Designing an antibody against a Spizellomyces glutaredoxin domain

The target is a glutaredoxin domain-containing protein from Spizellomyces, with this sequence: MAARYTLYHHPTCSKSINALTHLQTRLQPTSFNAVIYTTTPPTAQTLKEVFALLPKTQLPTAVRPDECSEAERAQVQNGSVDDVVDVVMVDIVKRLQRPILVDWIAGKAAVGRPMDQILELLEENKE

The starting antibody Fv, numbered sequentially along its heavy (H:) and light (L:) chains, is: VH: EVHLVESGGGLVQPGRSLRLSCAASGFTLSSSGMHWVRQAPGKGLEWVSDINPYNGLTGYADSVKGRFTVSRDNAKNSLYLQMNSLRGEDTAIYYCAKSPDSSGHILYIPMDVWGQGTTVTVSS VL: DIQMTQSPILLSASVGDRVTITCRASQSIVKYLNWYQQRTNGSPRLLIYAASKLHSGVPSRFSGSGSGTDFTLTINSLQPDDEADYYCQQDVGLPPLTFGAGTRLEIK

Here is the predicted structure of the unmutated complex.
Amino acid sequence: MAARYTLYHHPTCSKSINALTHLQTRLQPTSFNAVIYTTTPPTAQTLKEVFALLPKTQLPTAVRPDECSEAERAQVQNGSVDDVVDVVMVDIVKRLQRPILVDWIAGKAAVGRPMDQILELLEENKE
Amino acid sequence: EVHLVESGGGLVQPGRSLRLSCAASGFTLSSSGMHWVRQAPGKGLEWVSDINPYNGLTGYADSVKGRFTVSRDNAKNSLYLQMNSLRGEDTAIYYCAKSPDSSGHILYIPMDVWGQGTTVTVSS
Amino acid sequence: DIQMTQSPILLSASVGDRVTITCRASQSIVKYLNWYQQRTNGSPRLLIYAASKLHSGVPSRFSGSGSGTDFTLTINSLQPDDEADYYCQQDVGLPPLTFGAGTRLEIK
């Protein structure tokens, strides 16, 4: 049985830990899958699917800017989903922003920066 | 049908220990988030501790960390609060409360059932 | 920790009045806000959860609204047995869970 939600998680990031704790408090373990992308990185194809589900305003925030060159930051800010994925895949462990929550049934995703974007995604799907 | 009954309160001296119990009926205690909430005389409500139904992790207010331990006994359908190194500021009515039974996609976990409370007085 | 600020601390009103109690969170809690009633010598009782959802058995004269940081509890057509203390509480699911300091509602 596939989980409705996937959380892309970094085990030492406080914001990512808070997101995981919220899910663990409220949802059955079978309702979500926590992917530790630093040890089990998603494929480029999976990231394309995930990033396509982000609101357009959140897509550039799915990349950590301090880990990118100036040219790469410009590519992320103005690029397509494929362009952003290409930048992340250079070094996914350092470059992927976390946490990211995906609702596979609703076809939506959110970057948890701020955390309330994840909380709002969960609320929208309950209503 | 759902009831929570606290017991074990009393008068104790500072530095001593006390163990509170909360007997649950009408539901399976291990299926719900369980909480201890206290209320000092003339004061508001203060969350003290909880235990997560899914992973068994416990949480504590900073004022009680290291001194209080929450636990449960599924065979007795009971929740416990072991209170060590008691201080005057621990004087309060202690309530046991539960959140709804979480099944699948339940995001809302209010404290929907409360016990009547048990009084702890810490005084020389 | 998320601070919950309730106002007013004390409210005096007459039967039939419409009263409003406010609760403000120090950071966004989206809709993870509950309201409780506690009558003199009674245990707390859940009124509203998820900011606006009425708990089973609670009279429809109680309503809640708000999201993010600012929330209200409204009692329409105040009744004598509404005399109580009222508490808001955030349950984002990260300890500590925090309550507001309470609002005492007195009936004239």

All structures and binding effects here are computed predictions, and none is an experimental finding.

The first trial is H:Y108->M, in CDR-H3, where the tyrosine hydrogen-bonds to the target's E123 (target residues carry no prefix). It would seem from the prediction that the swap leaves affinity much higher, and this variant becomes the working design.

The methionine has no steady contact with the target, but the interface shifts around it. H:N52 and H:N55 gain hydrogen bonds to the backbone of T25 and Q24, and H:H105 pairs backbone to backbone with Q28. Meanwhile H:L107 loses a hydrogen bond to R26, L:Y32 loses one to H22, and L:S28 stops packing against D116. Perhaps the rigid ring keeps the loops from settling, and a flexible side chain lets them.

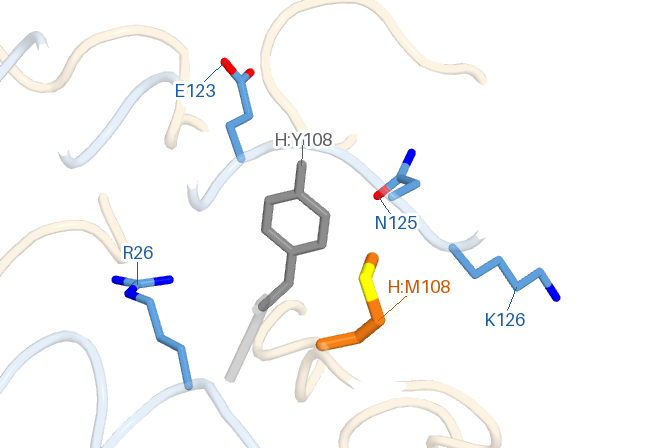
H:Y108->M near the target's R26, E123, N125 and K126, with the old side chain in gray, the new one in orange and target residues in blue. Throughout, dashed lines are the polar contacts of just the one model drawn; the text goes by what most predictions agree on, which may be fewer bonds.

The second trial is L:K31->W, replacing a CDR-L1 lysine that only grazes E123. Assuming the binder acquires this tryptophan, the complex is predicted to be far less stable, so the lysine stays.

The variant has no reliable binding pose, which leaves no new contacts to read. A plausible explanation is that lysine suits the acidic stretch around E120 and E123, whereas tryptophan removes the positive charge and adds bulk.

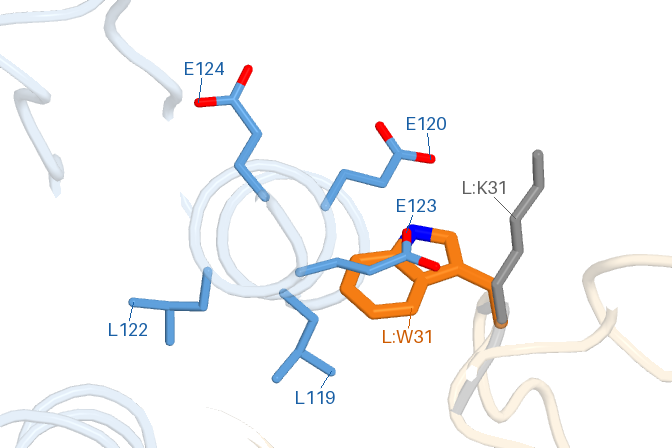
L:K31->W, laid onto the earlier design's pose, near the target's L119, E120, L122, E123 and E124.

The third trial combines H:N52->G with L:Y32->R. The CDR-H2 asparagine hydrogen-bonds to the backbone of T25. The CDR-L1 tyrosine lies against R26, L119 and E123 and hydrogen-bonds to the backbone of the latter two. The modelled complex with both swaps is likely much looser than with the working design, and neither is kept.

The variant cannot be placed on the target with confidence. Glycine has no side chain to make the asparagine's bond, and arginine trades a well-packed ring for a positive charge beside R26. Either could be costly, and this trial cannot separate them.

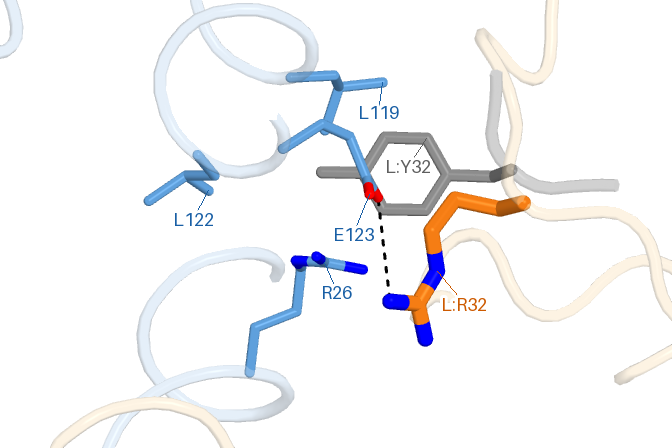
L:Y32->R near the target's R26, L119, L122 and E123.

The fourth trial makes two swaps in CDR-L1, L:S28->R and L:V30->A. The serine hydrogen-bonds to D116, and the valine rests against D116, L119 and E120. Under this pair, predicted affinity goes down, and the working design is unchanged.

The arginine forms a salt bridge with D116, while the alanine reaches only L119. Elsewhere, L:D91 gains a salt bridge to R26, L:Y32 picks up H22, and L:K31 bonds to E123 as L:Y32 loses its bond there. Exposed salt bridges often add little because water solvates the charges so well, and here they may fail to repay the lost packing. Neither swap is tested alone.

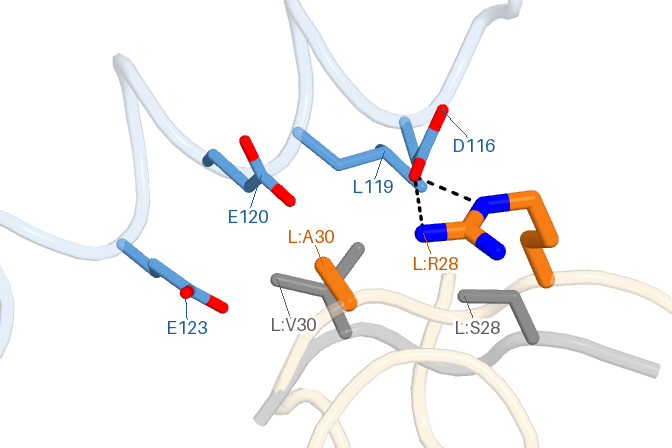
L:V30->A and L:S28->R near the target's D116, L119, E120 and E123.

The fifth trial is L:K53->L, at a CDR-L2 lysine that makes no lasting contact with the target. Predicted binding after this swap is far weaker, and it is dropped.

No dependable pose emerges, and direct contacts do not explain the loss. The lysine lies near the target's acidic C-terminal end, so its charge may help from a distance.

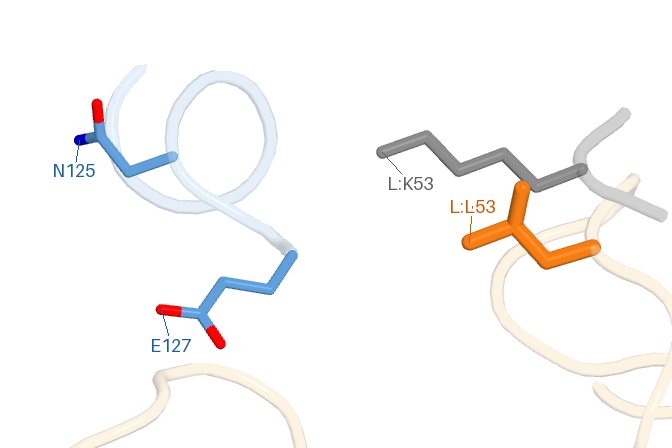
L:K53->L near the target's N125 and E127.

The sixth trial is L:K53->R, at the same lysine with no steady partner. Set against the working design, this variant is about indistinguishable in predicted binding, so the lysine remains.

The arginine just brushes E123, K126 and E127. Since arginine is tolerated and leucine is not, the position appears to favor a long, positively charged side chain without needing a particular contact.

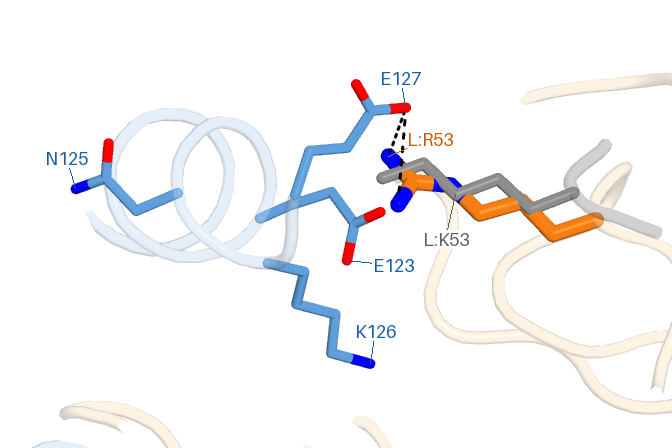
L:K53->R near the target's E123, N125, K126 and E127.

The seventh trial is H:H105->D, in CDR-H3. The histidine leans on R4, hydrogen-bonds to S31 and pairs its backbone with that of Q28. It would seem that the swap leaves computed affinity higher, and the aspartate joins the working design.

The aspartate keeps the bonds to Q28 and S31, packs against S31 as well, and forms a salt bridge with R4, although L:V92 slips off L119. The likely benefit is a negative charge facing the arginine, added without sacrificing the bonds that hold the loop in place.

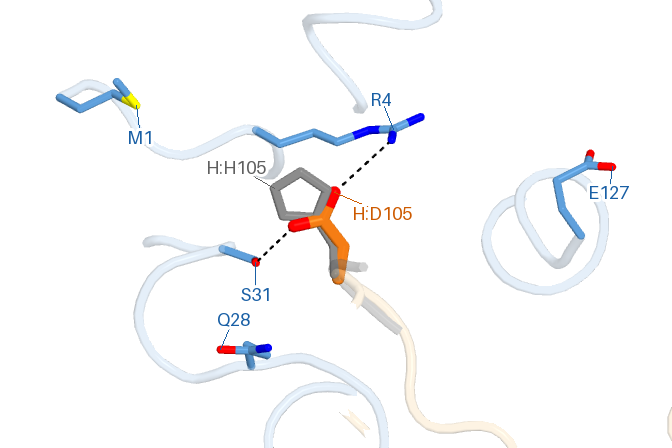
H:H105->D near the target's M1, R4, Q28, S31 and E127.

The eighth trial pairs H:P110->E in CDR-H3 with L:V92->Y in CDR-L3. The proline has no steady partner on the target, and the valine hydrogen-bonds to R26 through its backbone. Assuming the binder acquires both swaps, the complex is expected to be more stable, and both are carried forward.

The tyrosine keeps the R26 bond, packs against L119 and hydrogen-bonds to D116, while the glutamate makes no persistent contact. H:S102 gains a hydrogen bond to Q28, L:Y49 meets E127, and H:Y54 moves from R26 and L27 to P29. The tyrosine's contacts are tempting as an explanation, but replacing a proline can also reshape a loop, so the credit belongs to the pair.

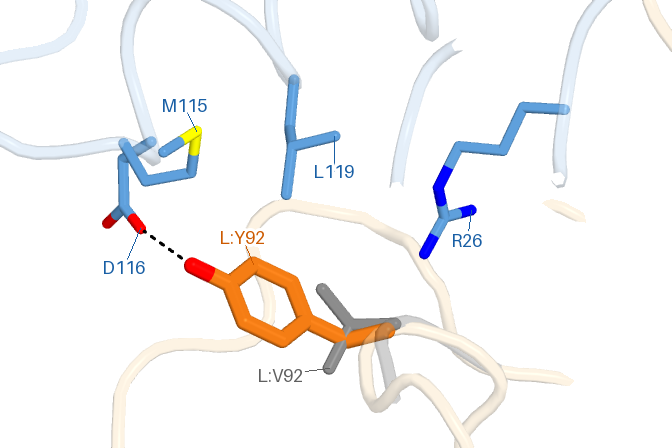
L:V92->Y near the target's R26, M115, D116 and L119.

The ninth trial is H:L107->D. This CDR-H3 leucine packs against R26, and their backbones are hydrogen-bonded. The complex bearing the aspartate is predicted to be far looser than with the working design, so the leucine is retained.

No convincing pose is found. An acid beside an arginine sounds attractive, but much of an arginine side chain is hydrocarbon. The leucine probably covers that nonpolar surface and shields the backbone bond, which a short, charged aspartate would do poorly.

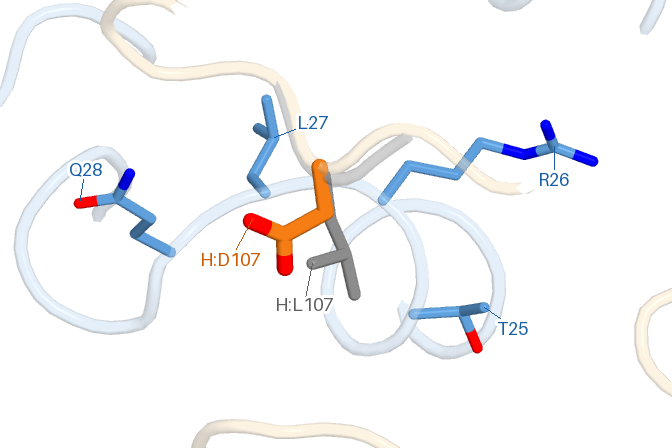
H:L107->D near the target's T25, R26, L27 and Q28.

The tenth trial combines H:S102->Q with L:D91->W. The CDR-H3 serine hydrogen-bonds to Q28, and the CDR-L3 aspartate bonds to R26 through its backbone. Under these swaps, modelled affinity goes down sharply, and both are discarded.

The glutamine fails to hold Q28. The tryptophan keeps the backbone bond and packs against R26, and H:Y54 regains L27. However, L:K31 loses touch with E123, and L:Y32 loses both its bond to E123 and its packing against K126. The large ring may displace CDR-L1, but the lost serine bond or the missing negative charge could also be responsible.

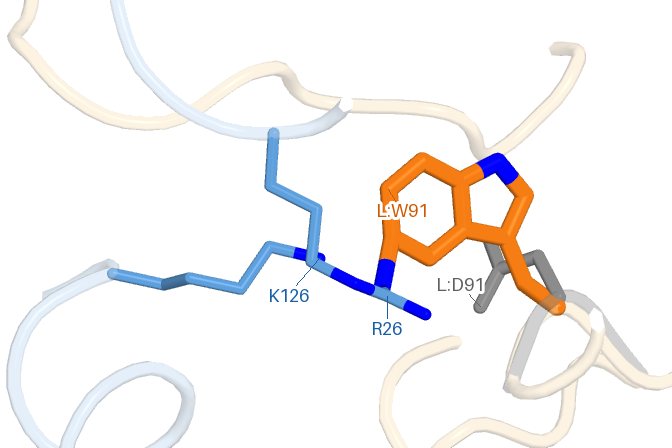
L:D91->W near the target's R26 and K126.

The eleventh trial is H:G33->Y, at a CDR-H1 glycine with no regular contact with the target. Binding after this swap is predicted to be stronger, and the tyrosine enters the working design.

It hydrogen-bonds to the backbone of T25, taking over from H:N52. Since one bond replaces another, the gain may come from a better-placed bond or from the ring filling space that glycine leaves empty.

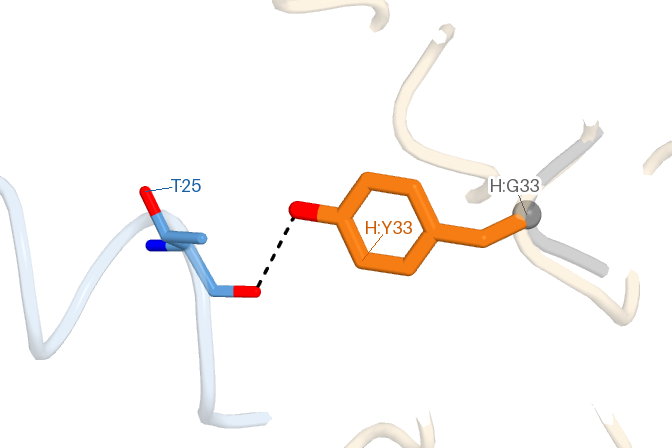
H:G33->Y near the target's T25.

The twelfth trial is H:L57->F, at a CDR-H2 leucine that only skims T25. When this variant is set against the working design, its computed binding is much the same, and the leucine stays.

The phenylalanine settles against Q24. A ring lying on a polar residue at the edge of the interface probably buries too little to matter.

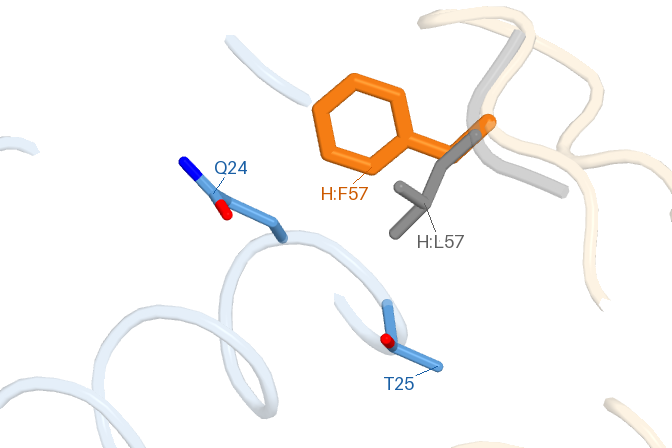
H:L57->F near the target's Q24 and T25.

The thirteenth trial is L:Y92->V, restoring the original residue. The tyrosine bonds to D116, packs against L119 and holds R26 through its backbone. It would seem that the swap leaves predicted affinity about where it was, and the working design keeps the tyrosine.

The valine retains only the L119 contact, while H:M108 now packs against K126 and H:E110 forms a salt bridge with it. These gains may offset the losses. The tyrosine is thus dispensable in this setting, which hints that H:P110->E contributes to the gain in the eighth trial, though the design has since acquired H:Y33.

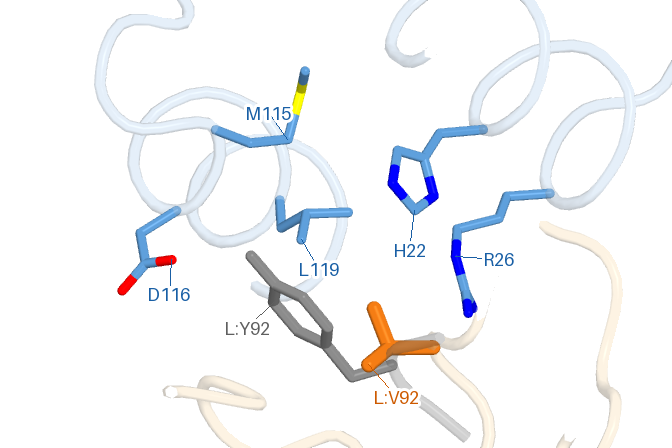
L:Y92->V near the target's H22, R26, M115, D116 and L119.

The fourteenth trial is L:L94->N, at a CDR-L3 leucine resting against T21 and H22. Assuming the binder acquires the asparagine, the complex is predicted to be about as stable as before, so the swap is not adopted.

The asparagine lies against T25 instead, and L:Y92 gains packing with D116. This fairly polar patch appears to accept either side chain.

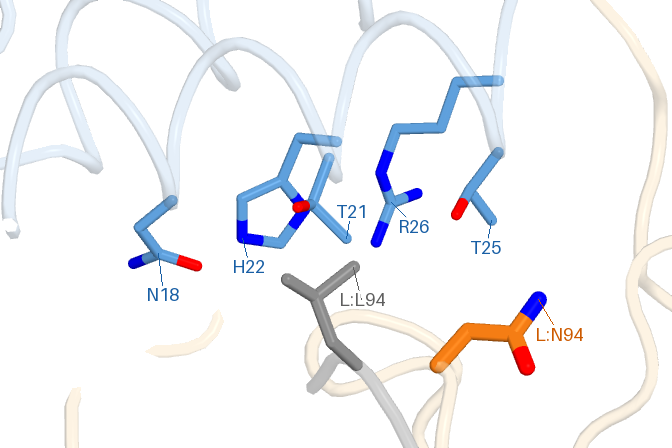
L:L94->N near the target's N18, T21, H22, T25 and R26.

The best design overall is the one from the eleventh trial, carrying H:G33->Y, H:H105->D, H:Y108->M, H:P110->E and L:V92->Y. It has a confidently modelled interface and is predicted to bind far better than the starting antibody.

Its sequence is: VH: EVHLVESGGGLVQPGRSLRLSCAASGFTLSSSYMHWVRQAPGKGLEWVSDINPYNGLTGYADSVKGRFTVSRDNAKNSLYLQMNSLRGEDTAIYYCAKSPDSSGDILMIEMDVWGQGTTVTVSS VL: DIQMTQSPILLSASVGDRVTITCRASQSIVKYLNWYQQRTNGSPRLLIYAASKLHSGVPSRFSGSGSGTDFTLTINSLQPDDEADYYCQQDYGLPPLTFGAGTRLEIK

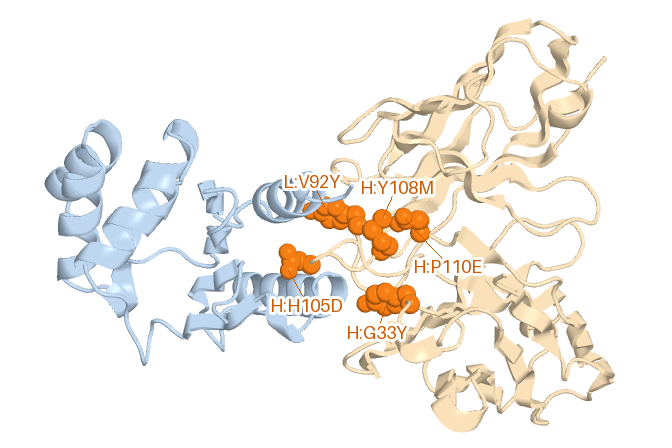
The whole final complex, with the target in pale blue, the binder in pale orange and the side chains that differ from the start as orange spheres.

The predictions favor a binder that grips the target from Q24 to Q28, largely through backbone hydrogen bonds, with R26 at the center. They favor tyrosine at H:33 reaching T25, hydrophobic leucine at H:107 against R26, and aspartate at H:105 facing R4. At H:108, flexible methionine is preferred to tyrosine. H:N52 and H:N55 bond to Q24, H:S102 to Q28 and L:D91 to R26, though none is tested alone.

Along the acidic stretch from D116 to E127, the predictions favor positive side chains at L:31 and L:53, and designs that keep L:V30 and L:Y32 packed against the helix. With glutamate at H:110, either tyrosine or valine serves at L:92, and H:57 and L:94 tolerate the alternatives tried. The changes to avoid are hydrophobic replacements for the two lysines, an acid at H:107, and combinations that win a new contact at the expense of CDR-L1 packing.